A protein surface that mixes oily side chains with charged ones poses a chemical problem: a binder must cover the oily parts closely without stripping water from any charge that it cannot pair. The site considered here, formed by helices and loops of an alpha-L-rhamnosidase from Gammaproteobacteria, was such a surface.

The target sequence was: MRDSDDWWVFIDWQAELNKQASAQGVLIYCLQRALWLAQRFEPQRVPDYTATLWQLKEAALHHLWDNDRQVFISGAVRQVSWASQIWLVLAEVGTAGQRQALMRRLQQQPPAIAMNTPYLRHHHIVALLQSGLREEAVAEIKAYWGRWSPTAPTPSGKFSTPNILTFPVWQ

The starting minibinder, 76 residues long, was: QSLRSIFSKNSRKYRAARLALSFLKDSISSPNVKDDIPELKELLLQEEDEDEAVVVAKEVARLLYFIVEFKDFKDS

Folding the sequences together gives this model.
Amino acid sequence: MRDSDDWWVFIDWQAELNKQASAQGVLIYCLQRALWLAQRFEPQRVPDYTATLWQLKEAALHHLWDNDRQVFISGAVRQVSWASQIWLVLAEVGTAGQRQALMRRLQQQPPAIAMNTPYLRHHHIVALLQSGLREEAVAEIKAYWGRWSPTAPTPSGKFSTPNILTFPVWQ
Amino acid sequence: QSLRSIFSKNSRKYRAARLALSFLKDSISSPNVKDDIPELKELLLQEEDEDEAVVVAKEVARLLYFIVEFKDFKDS
Repeated sequence: MRDSDDWWVFIDWQAELNKQASAQGVLIYCLQRALWLAQRFEPQRVPDYTATLWQLKEAALHHLWDNDRQVFISGAVRQVSWASQIWLVLAEVGTAGQRQALMRRLQQQPPAIAMNTPYLRHHHIVALLQSGLREEAVAEIKAYWGRWSPTAPTPSGKFSTPNILTFPVWQ
Repeated sequence: QSLRSIFSKNSRKYRAARLALSFLKDSISSPNVKDDIPELKELLLQEEDEDEAVVVAKEVARLLYFIVEFKDFKDS
């Protein structure tokens, strides 16, 4: 098997991260993208994918949403992480209003388990945009990419290049 | 259909999209799909044209590999 480490890592490199909720979000998001393909190239799959997608979103909301804390939780330890919130928002779990409220609240009270990679920060920005939080997305871009200056000498900063302009190569 | 006609000009792209959809279905319902994902990755990595369908198929293939590697991620 030929692998690139960058090709096969797409949640986050965080040692304490519980991945149950974020992986569920990745699965649902993957099915959403597959539904997009099916709508264009294999319409006979659309009813099955649509039904499966609905069932997975309902199960994710029922099992992973903590209504008292108003966030998604992960695993038996009920961990709260940026990865879990970002991926379940990208998966469109919950209503648009619920997702927007969640993302806005997390800007003020960040999860204890932080983001550690440009890959996850890219998806954070996408989730903000998807939730209609354009000002917050711009602020995040400036905060992350503002450390990179075209006029200052930079060595070869591995993840300091703007994600918007140069999406990390996952090949 | 007209979309099918467009993609038959680029038959490798059409095959990649169908293969990605097939692997997704197999991943949801079958434990053996992990052995086939590297072949899908190789096929898609050879595709240099970045039309929207190829981009989405590559995204699906990459996410499938992640999903298969995490045993605890199986559907509830």

Every structure and binding outcome described here was computed rather than measured. Each design was made by swapping residues in the parent, meaning the best design up to that point. The first parent was the starting binder, which could not be placed reliably on the target.

The first design carried Leu45Ala, in the binder's second helix, and its predicted binding was essentially unchanged. Neither version settled into a dependable position, so no contacts could show what shortening this side chain had done. The starting binder remained the parent.

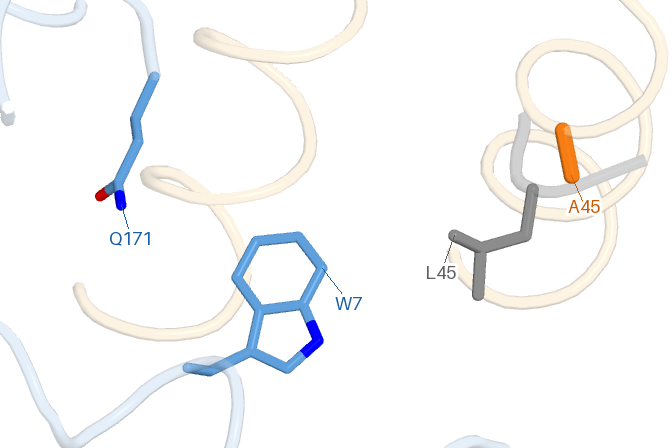
Leu45Ala is shown with target Trp7 and Gln171, with the old side chain in gray, the new one in orange and target residues in blue. Only one of the repeated predictions is pictured each time, with dashes for its possible hydrogen bonds; the discussion ignores those that don't recur across predictions.

With Leu24Lys, in the first helix, predicted affinity sank below the parent's. Putting a charge in place of an oily side chain may have disturbed the binder's fold or a potential binding face, but neither design had a trustworthy placement to support either idea. Leucine stayed.

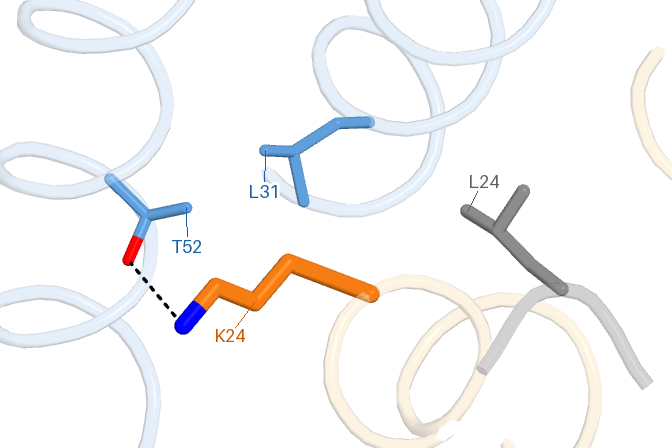
Leu24Lys is shown with target Leu31 and Thr52, the old binder overlaid on the new pose.

Pro38Leu, in the second helix, yielded a binder predicted to hold the target more tightly. The complex now had a defined arrangement, although binder Leu38 made no consistent contact with the target. Proline lacks the backbone hydrogen needed for regular helical bonding, so its removal plausibly helped through the binder's own shape. This design became the parent.

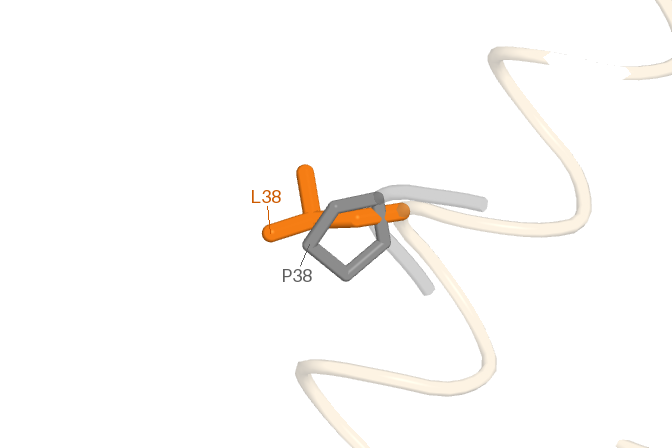
Pro38Leu is shown with the old binder overlaid on the new pose and no target residue near enough to draw.

Set against that parent, Phe66Asn in the third helix was modelled as weaker. Binder Phe66 had rested against Phe10 in a target loop, whereas the asparagine design could no longer be placed with confidence. A small polar amide was probably a poor substitute for a ring beside this oily patch, and the swap was dropped.

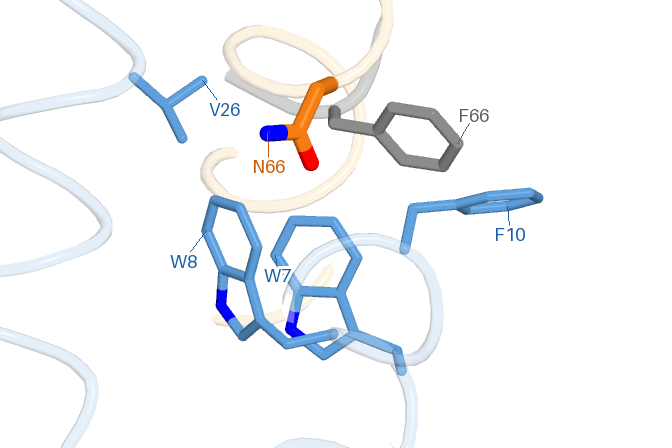
Phe66Asn is overlaid on the parent's pose, with target Trp7, Trp8, Phe10 and Val26.

In silico, Leu21Pro, Glu52Phe and Phe66Leu together lowered affinity sharply. Binder Leu21, in the first helix, had nestled among target Ala34, Leu37, Ala38, Glu42, Arg45 and Tyr49, with a backbone hydrogen bond to that tyrosine. In the third helix, binder Glu52 had lain against target Trp36, and binder Phe66 against target Phe10. No reliable arrangement survived. A proline in such a well-engaged helix was a natural suspect, but its effect could not be separated from those of the other swaps. All were discarded.

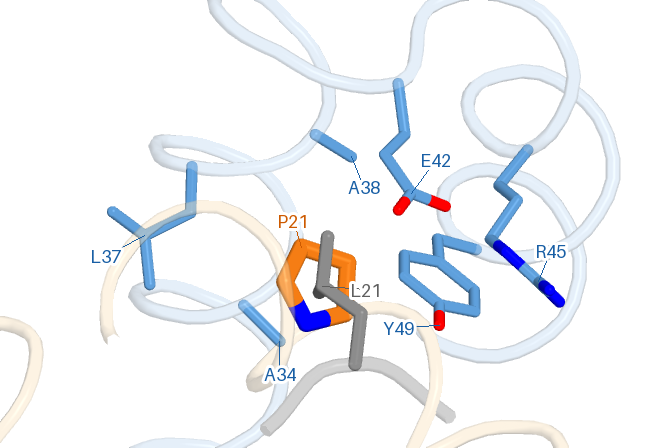
Leu21Pro is shown with target Ala34, Leu37, Ala38, Glu42, Arg45 and Tyr49.

Predicted binding after Val56Tyr, in the third helix, was greatly reduced. The binder's valine had fitted against target Arg33, Trp36 and Leu37, on neighbouring turns of a helix, and with tyrosine the placement became uncertain. A space suited to a compact, branched side chain probably could not take a large ring. Valine was retained.

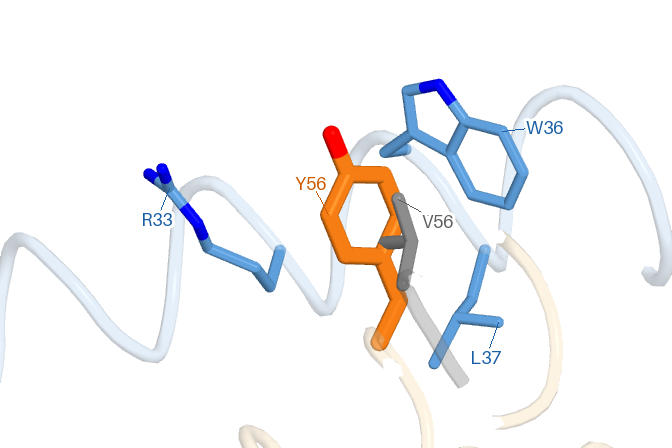
Val56Tyr is shown with target Arg33, Trp36 and Leu37.

In modelled binding, the Phe73Tyr design was about the same as the parent. Neither ring, late in the binder's third helix, kept up any contact with the target, so the added hydroxyl apparently had little to gain or disturb. The swap was not carried forward.

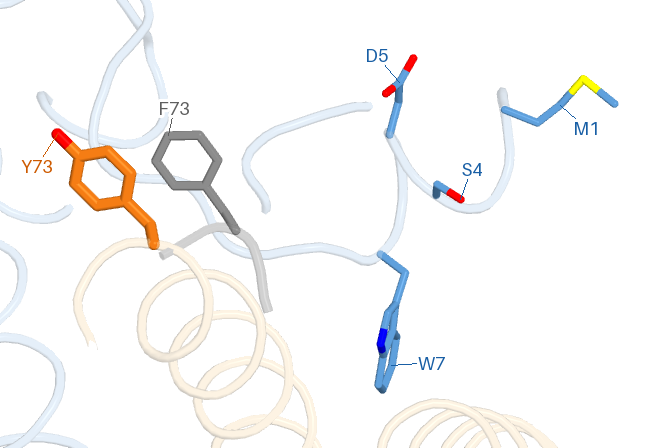
Phe73Tyr is shown with target Met1, Ser4, Asp5 and Trp7.

With Glu52Arg and Glu69Ile, both in the third helix, computed affinity fell far below the parent's. Binder Glu52 had leaned on target Trp36, while binder Glu69 had no regular partner on the target, and the new design lacked a dependable position. Removing two negative charges and adding a positive one may have been unfavorable near a target helix bearing Arg33, though neither swap could be blamed individually. The parent stood.

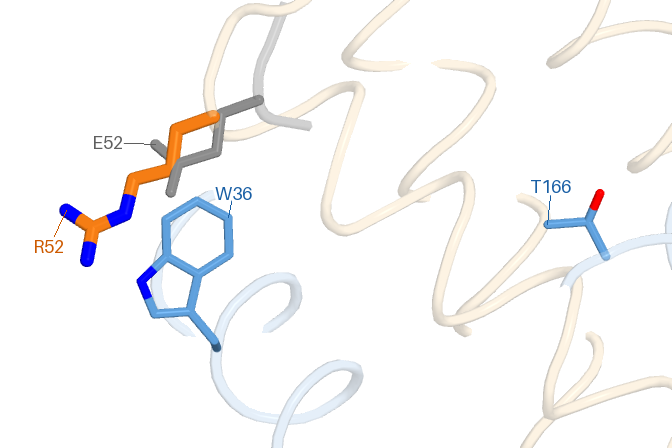
Glu52Arg is shown with target Trp36 and Thr166.

Phe66Met, applied to the same parent, yielded a tighter binder in the prediction. Where phenylalanine had touched target Phe10, methionine reached target Val26 and Tyr119. The binder shifted, and its Ile67 also met target Val26. Methionine is nonpolar, unlike the asparagine tried earlier, and more flexible than phenylalanine or leucine, which may have let it settle further into this patch. Leucine had been tried only alongside other swaps, so its own merit remained unknown. The methionine design became the parent.

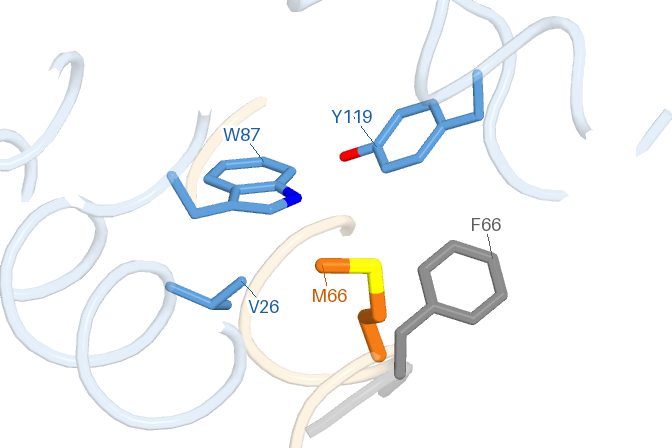
Phe66Met is shown with target Val26, Trp87 and Tyr119, the old binder overlaid on the new pose.

Compared with this parent, Glu59Met in the third helix was predicted to bind more weakly. The binder's glutamate had lain against target Tyr29 and Arg33, forming a hydrogen bond with the tyrosine and a salt bridge, a pairing of opposite charges, with the arginine. Methionine kept only the packing against that arginine, and the binder moved. Extra oily surface apparently could not repay the loss of well-matched polar partners, so glutamate stayed.

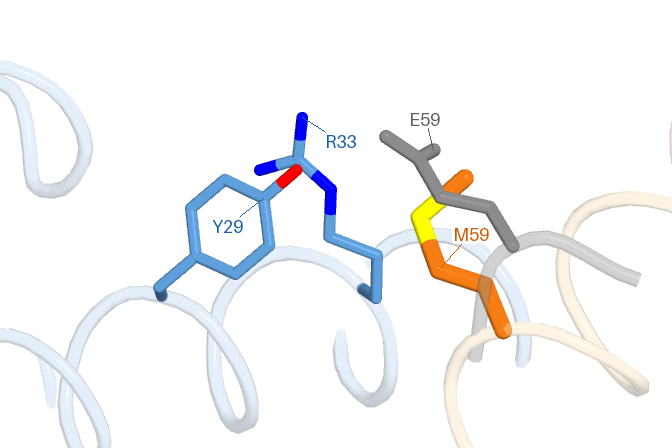
Glu59Met is shown with target Tyr29 and Arg33.

In silico, Arg18Glu, Ile67Leu and Phe70Tyr together raised affinity. In the first helix, binder Arg18 had touched target Glu42, whereas the new glutamate only grazed target Tyr49. In the third, binder Leu67 kept isoleucine's contacts with target Val26 and Leu27 but not Cys30, and binder Tyr70 kept phenylalanine's with target Lys19 and Ala23 but not Trp13.

The binder also repositioned. Its Ala17 left target Phe41 to lie against target Tyr49 and form a backbone hydrogen bond with it, its Leu24 gained target Leu27, and its Leu21 lost target Ala34 and Ala38. These exchanges did not clearly explain the gain or single out one swap. All three passed into the new parent.

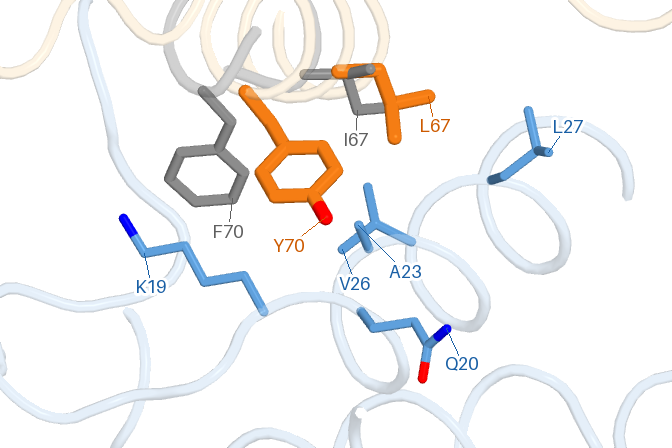
Ile67Leu and Phe70Tyr are shown with target Lys19, Gln20, Ala23, Val26 and Leu27, the old binder overlaid on the new pose.

After Arg4His and Val60Lys, expected binding was much reduced. Binder Arg4, in the first helix, had made no lasting contact with the target, but binder Val60, in the third, had sat against target Arg33. The new design had no reliable placement. A longer, positive side chain beside that arginine seemed the likelier cause, although it was not tested alone. Neither swap was kept.

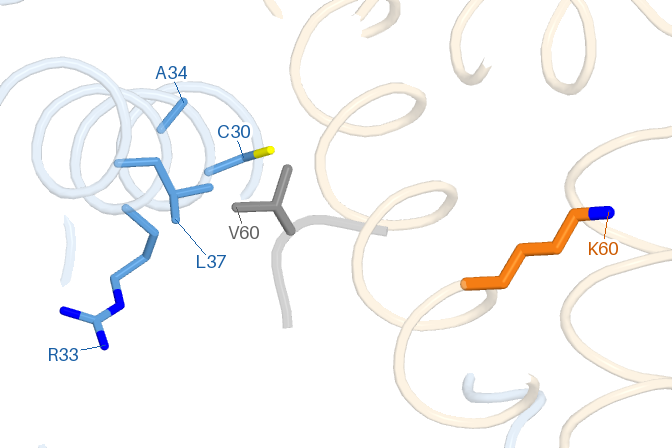
Val60Lys is overlaid on the parent's pose, with target Cys30, Arg33, Ala34 and Leu37.

The design combining Ala17Phe, Leu67Gln and Glu69Asp was severely impaired in predicted binding. Binder Ala17 had been close against target Tyr49, hydrogen bonded through its backbone. Binder Leu67 had covered target Val26 and Leu27, and binder Glu69 had just brushed target Phe10. Afterwards the complex was poorly defined. Crowding by the new ring or a polar amide on an oily patch could each have been responsible, and the shorter acid could not be excluded. The parent was retained.

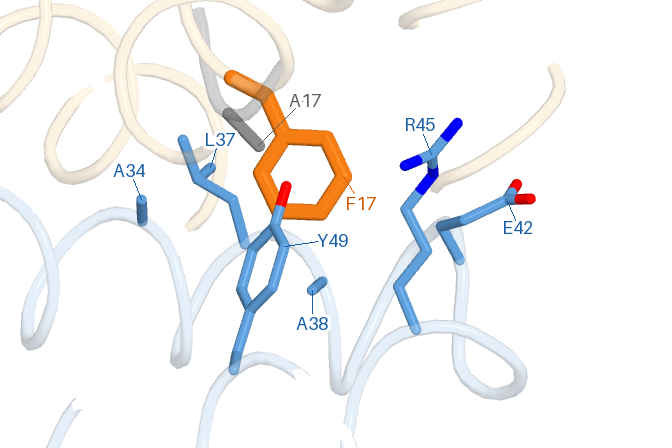
Ala17Phe is overlaid on the parent's pose, with target Ala34, Leu37, Ala38, Glu42, Arg45 and Tyr49.

With Lys13Arg in the first helix and Ala57Met in the third, modelled affinity rose above the parent's. Binder Lys13 had lain against target Leu37 and Phe41, while arginine only skimmed the latter. Binder Ala57 had scarcely reached target Leu37, but methionine packed against it. As the binder shifted, its Tyr14 and Ala17 moved onto target Phe41, giving up target Glu42 and Tyr49 respectively, including the hydrogen bond, and its Leu21 regained target Ala34. The longer methionine may have filled a gap, but the credit belonged to the pair, and both entered the parent.

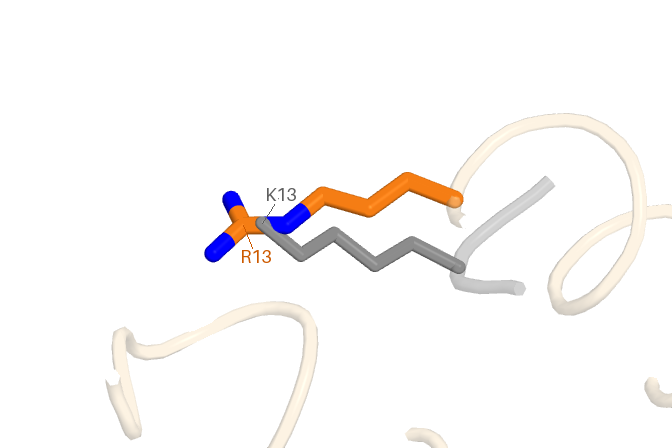
Lys13Arg is shown with the old binder overlaid on the new pose and no target residue near enough to draw.

Against that parent, a design with Leu21Ile, Glu52Lys and Val56Ser was computed to be far weaker. Binder Leu21 had contacted target Ala34, Ala38 and Glu42, binder Glu52 had met target Trp36, and binder Val56 had fitted against target Arg33, Trp36 and Leu37. The new design could not be positioned with any certainty. Altered branching, a reversed charge and lost nonpolar surface were all plausible contributors, and the swaps were dropped together.

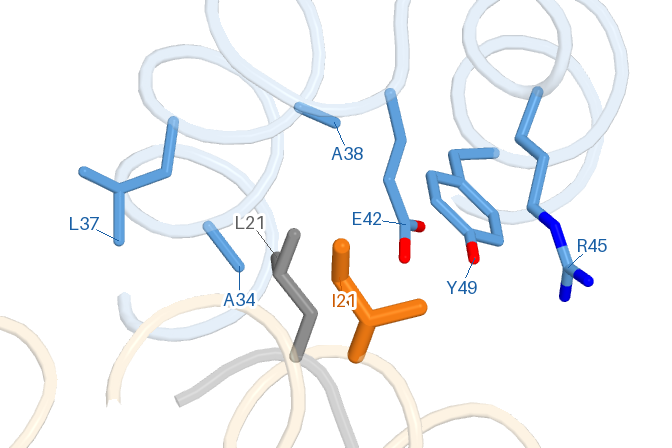
Leu21Ile is overlaid on the parent's pose, with target Ala34, Leu37, Ala38, Glu42, Arg45 and Tyr49.

Phe73Ala, in the third helix, yielded a looser binder in the model. Neither side chain consistently touched the target, yet binder Lys34 and Tyr65 both lost target Met1, and binder Lys41 lost its salt bridge to target Asp5. Since tyrosine had been tolerated here in an earlier parent, a large ring may have braced the parts of the binder facing the target's amino-terminal loop. Phenylalanine stayed.

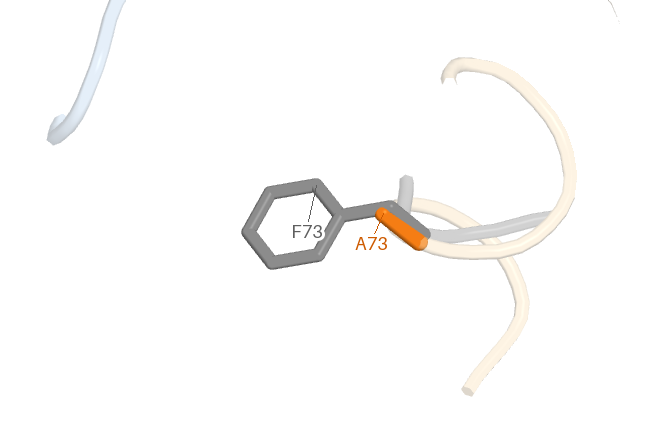
Phe73Ala is shown with the old binder overlaid on the new pose and no target residue near enough to draw.

The best design overall thus carried Lys13Arg, Arg18Glu, Pro38Leu, Ala57Met, Phe66Met, Ile67Leu and Phe70Tyr. It was predicted to bind far better than the starting binder, through a confidently modelled interface.

Its sequence was: QSLRSIFSKNSRRYRAAELALSFLKDSISSPNVKDDILELKELLLQEEDEDEAVVVMKEVARLLYMLVEYKDFKDS

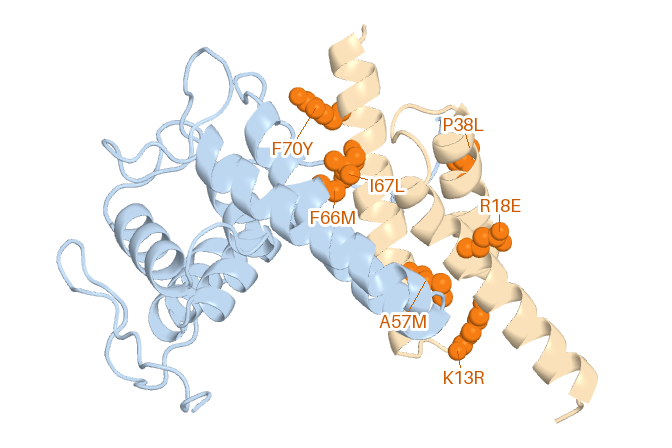
The whole final complex is shown with the target in pale blue, the binder in pale orange and side chains that differ from the start as orange spheres.

The predictions favored a largely nonpolar face on the binder's third helix, with side chains sized to their surroundings. Compact valines at binder positions 56 and 60 lay by target Arg33, and binder Met57 covered target Leu37. Binder Leu63, Leu67 and Tyr70 followed the target helix from Cys30 back to Lys19. A flexible, oily side chain was preferred at binder position 66, where methionine finally touched target Val9, Phe10, Ile11, Val26, Trp87 and Tyr119. The first helix extended this face, with binder Tyr14 and the small Ala17 on target Phe41, binder Leu21 on target Ala34 and Ala38, and binder Leu24 on target Leu31 and Tyr49.

The predictions also favored charges with matching partners, most directly binder Glu59 with target Tyr29 and Arg33. Binder Lys25 paired with target Glu42, despite the nearby positive charge of target Arg45, and binder Lys41 paired with target Asp3 and Asp5, though neither lysine was varied. Leucine over proline at binder position 38, and a ring at 73, seemed to help through the binder's own structure.

The changes to avoid, on predictions for single swaps, were a bulky ring at binder position 56, a small polar residue at 66, lysine at 24, and loss of the acid at 59 or the ring at 73. Designs with combined swaps argued more tentatively against replacing binder Leu21 or Glu52, enlarging its Ala17, or placing a positive charge at position 60 or a polar side chain at 67.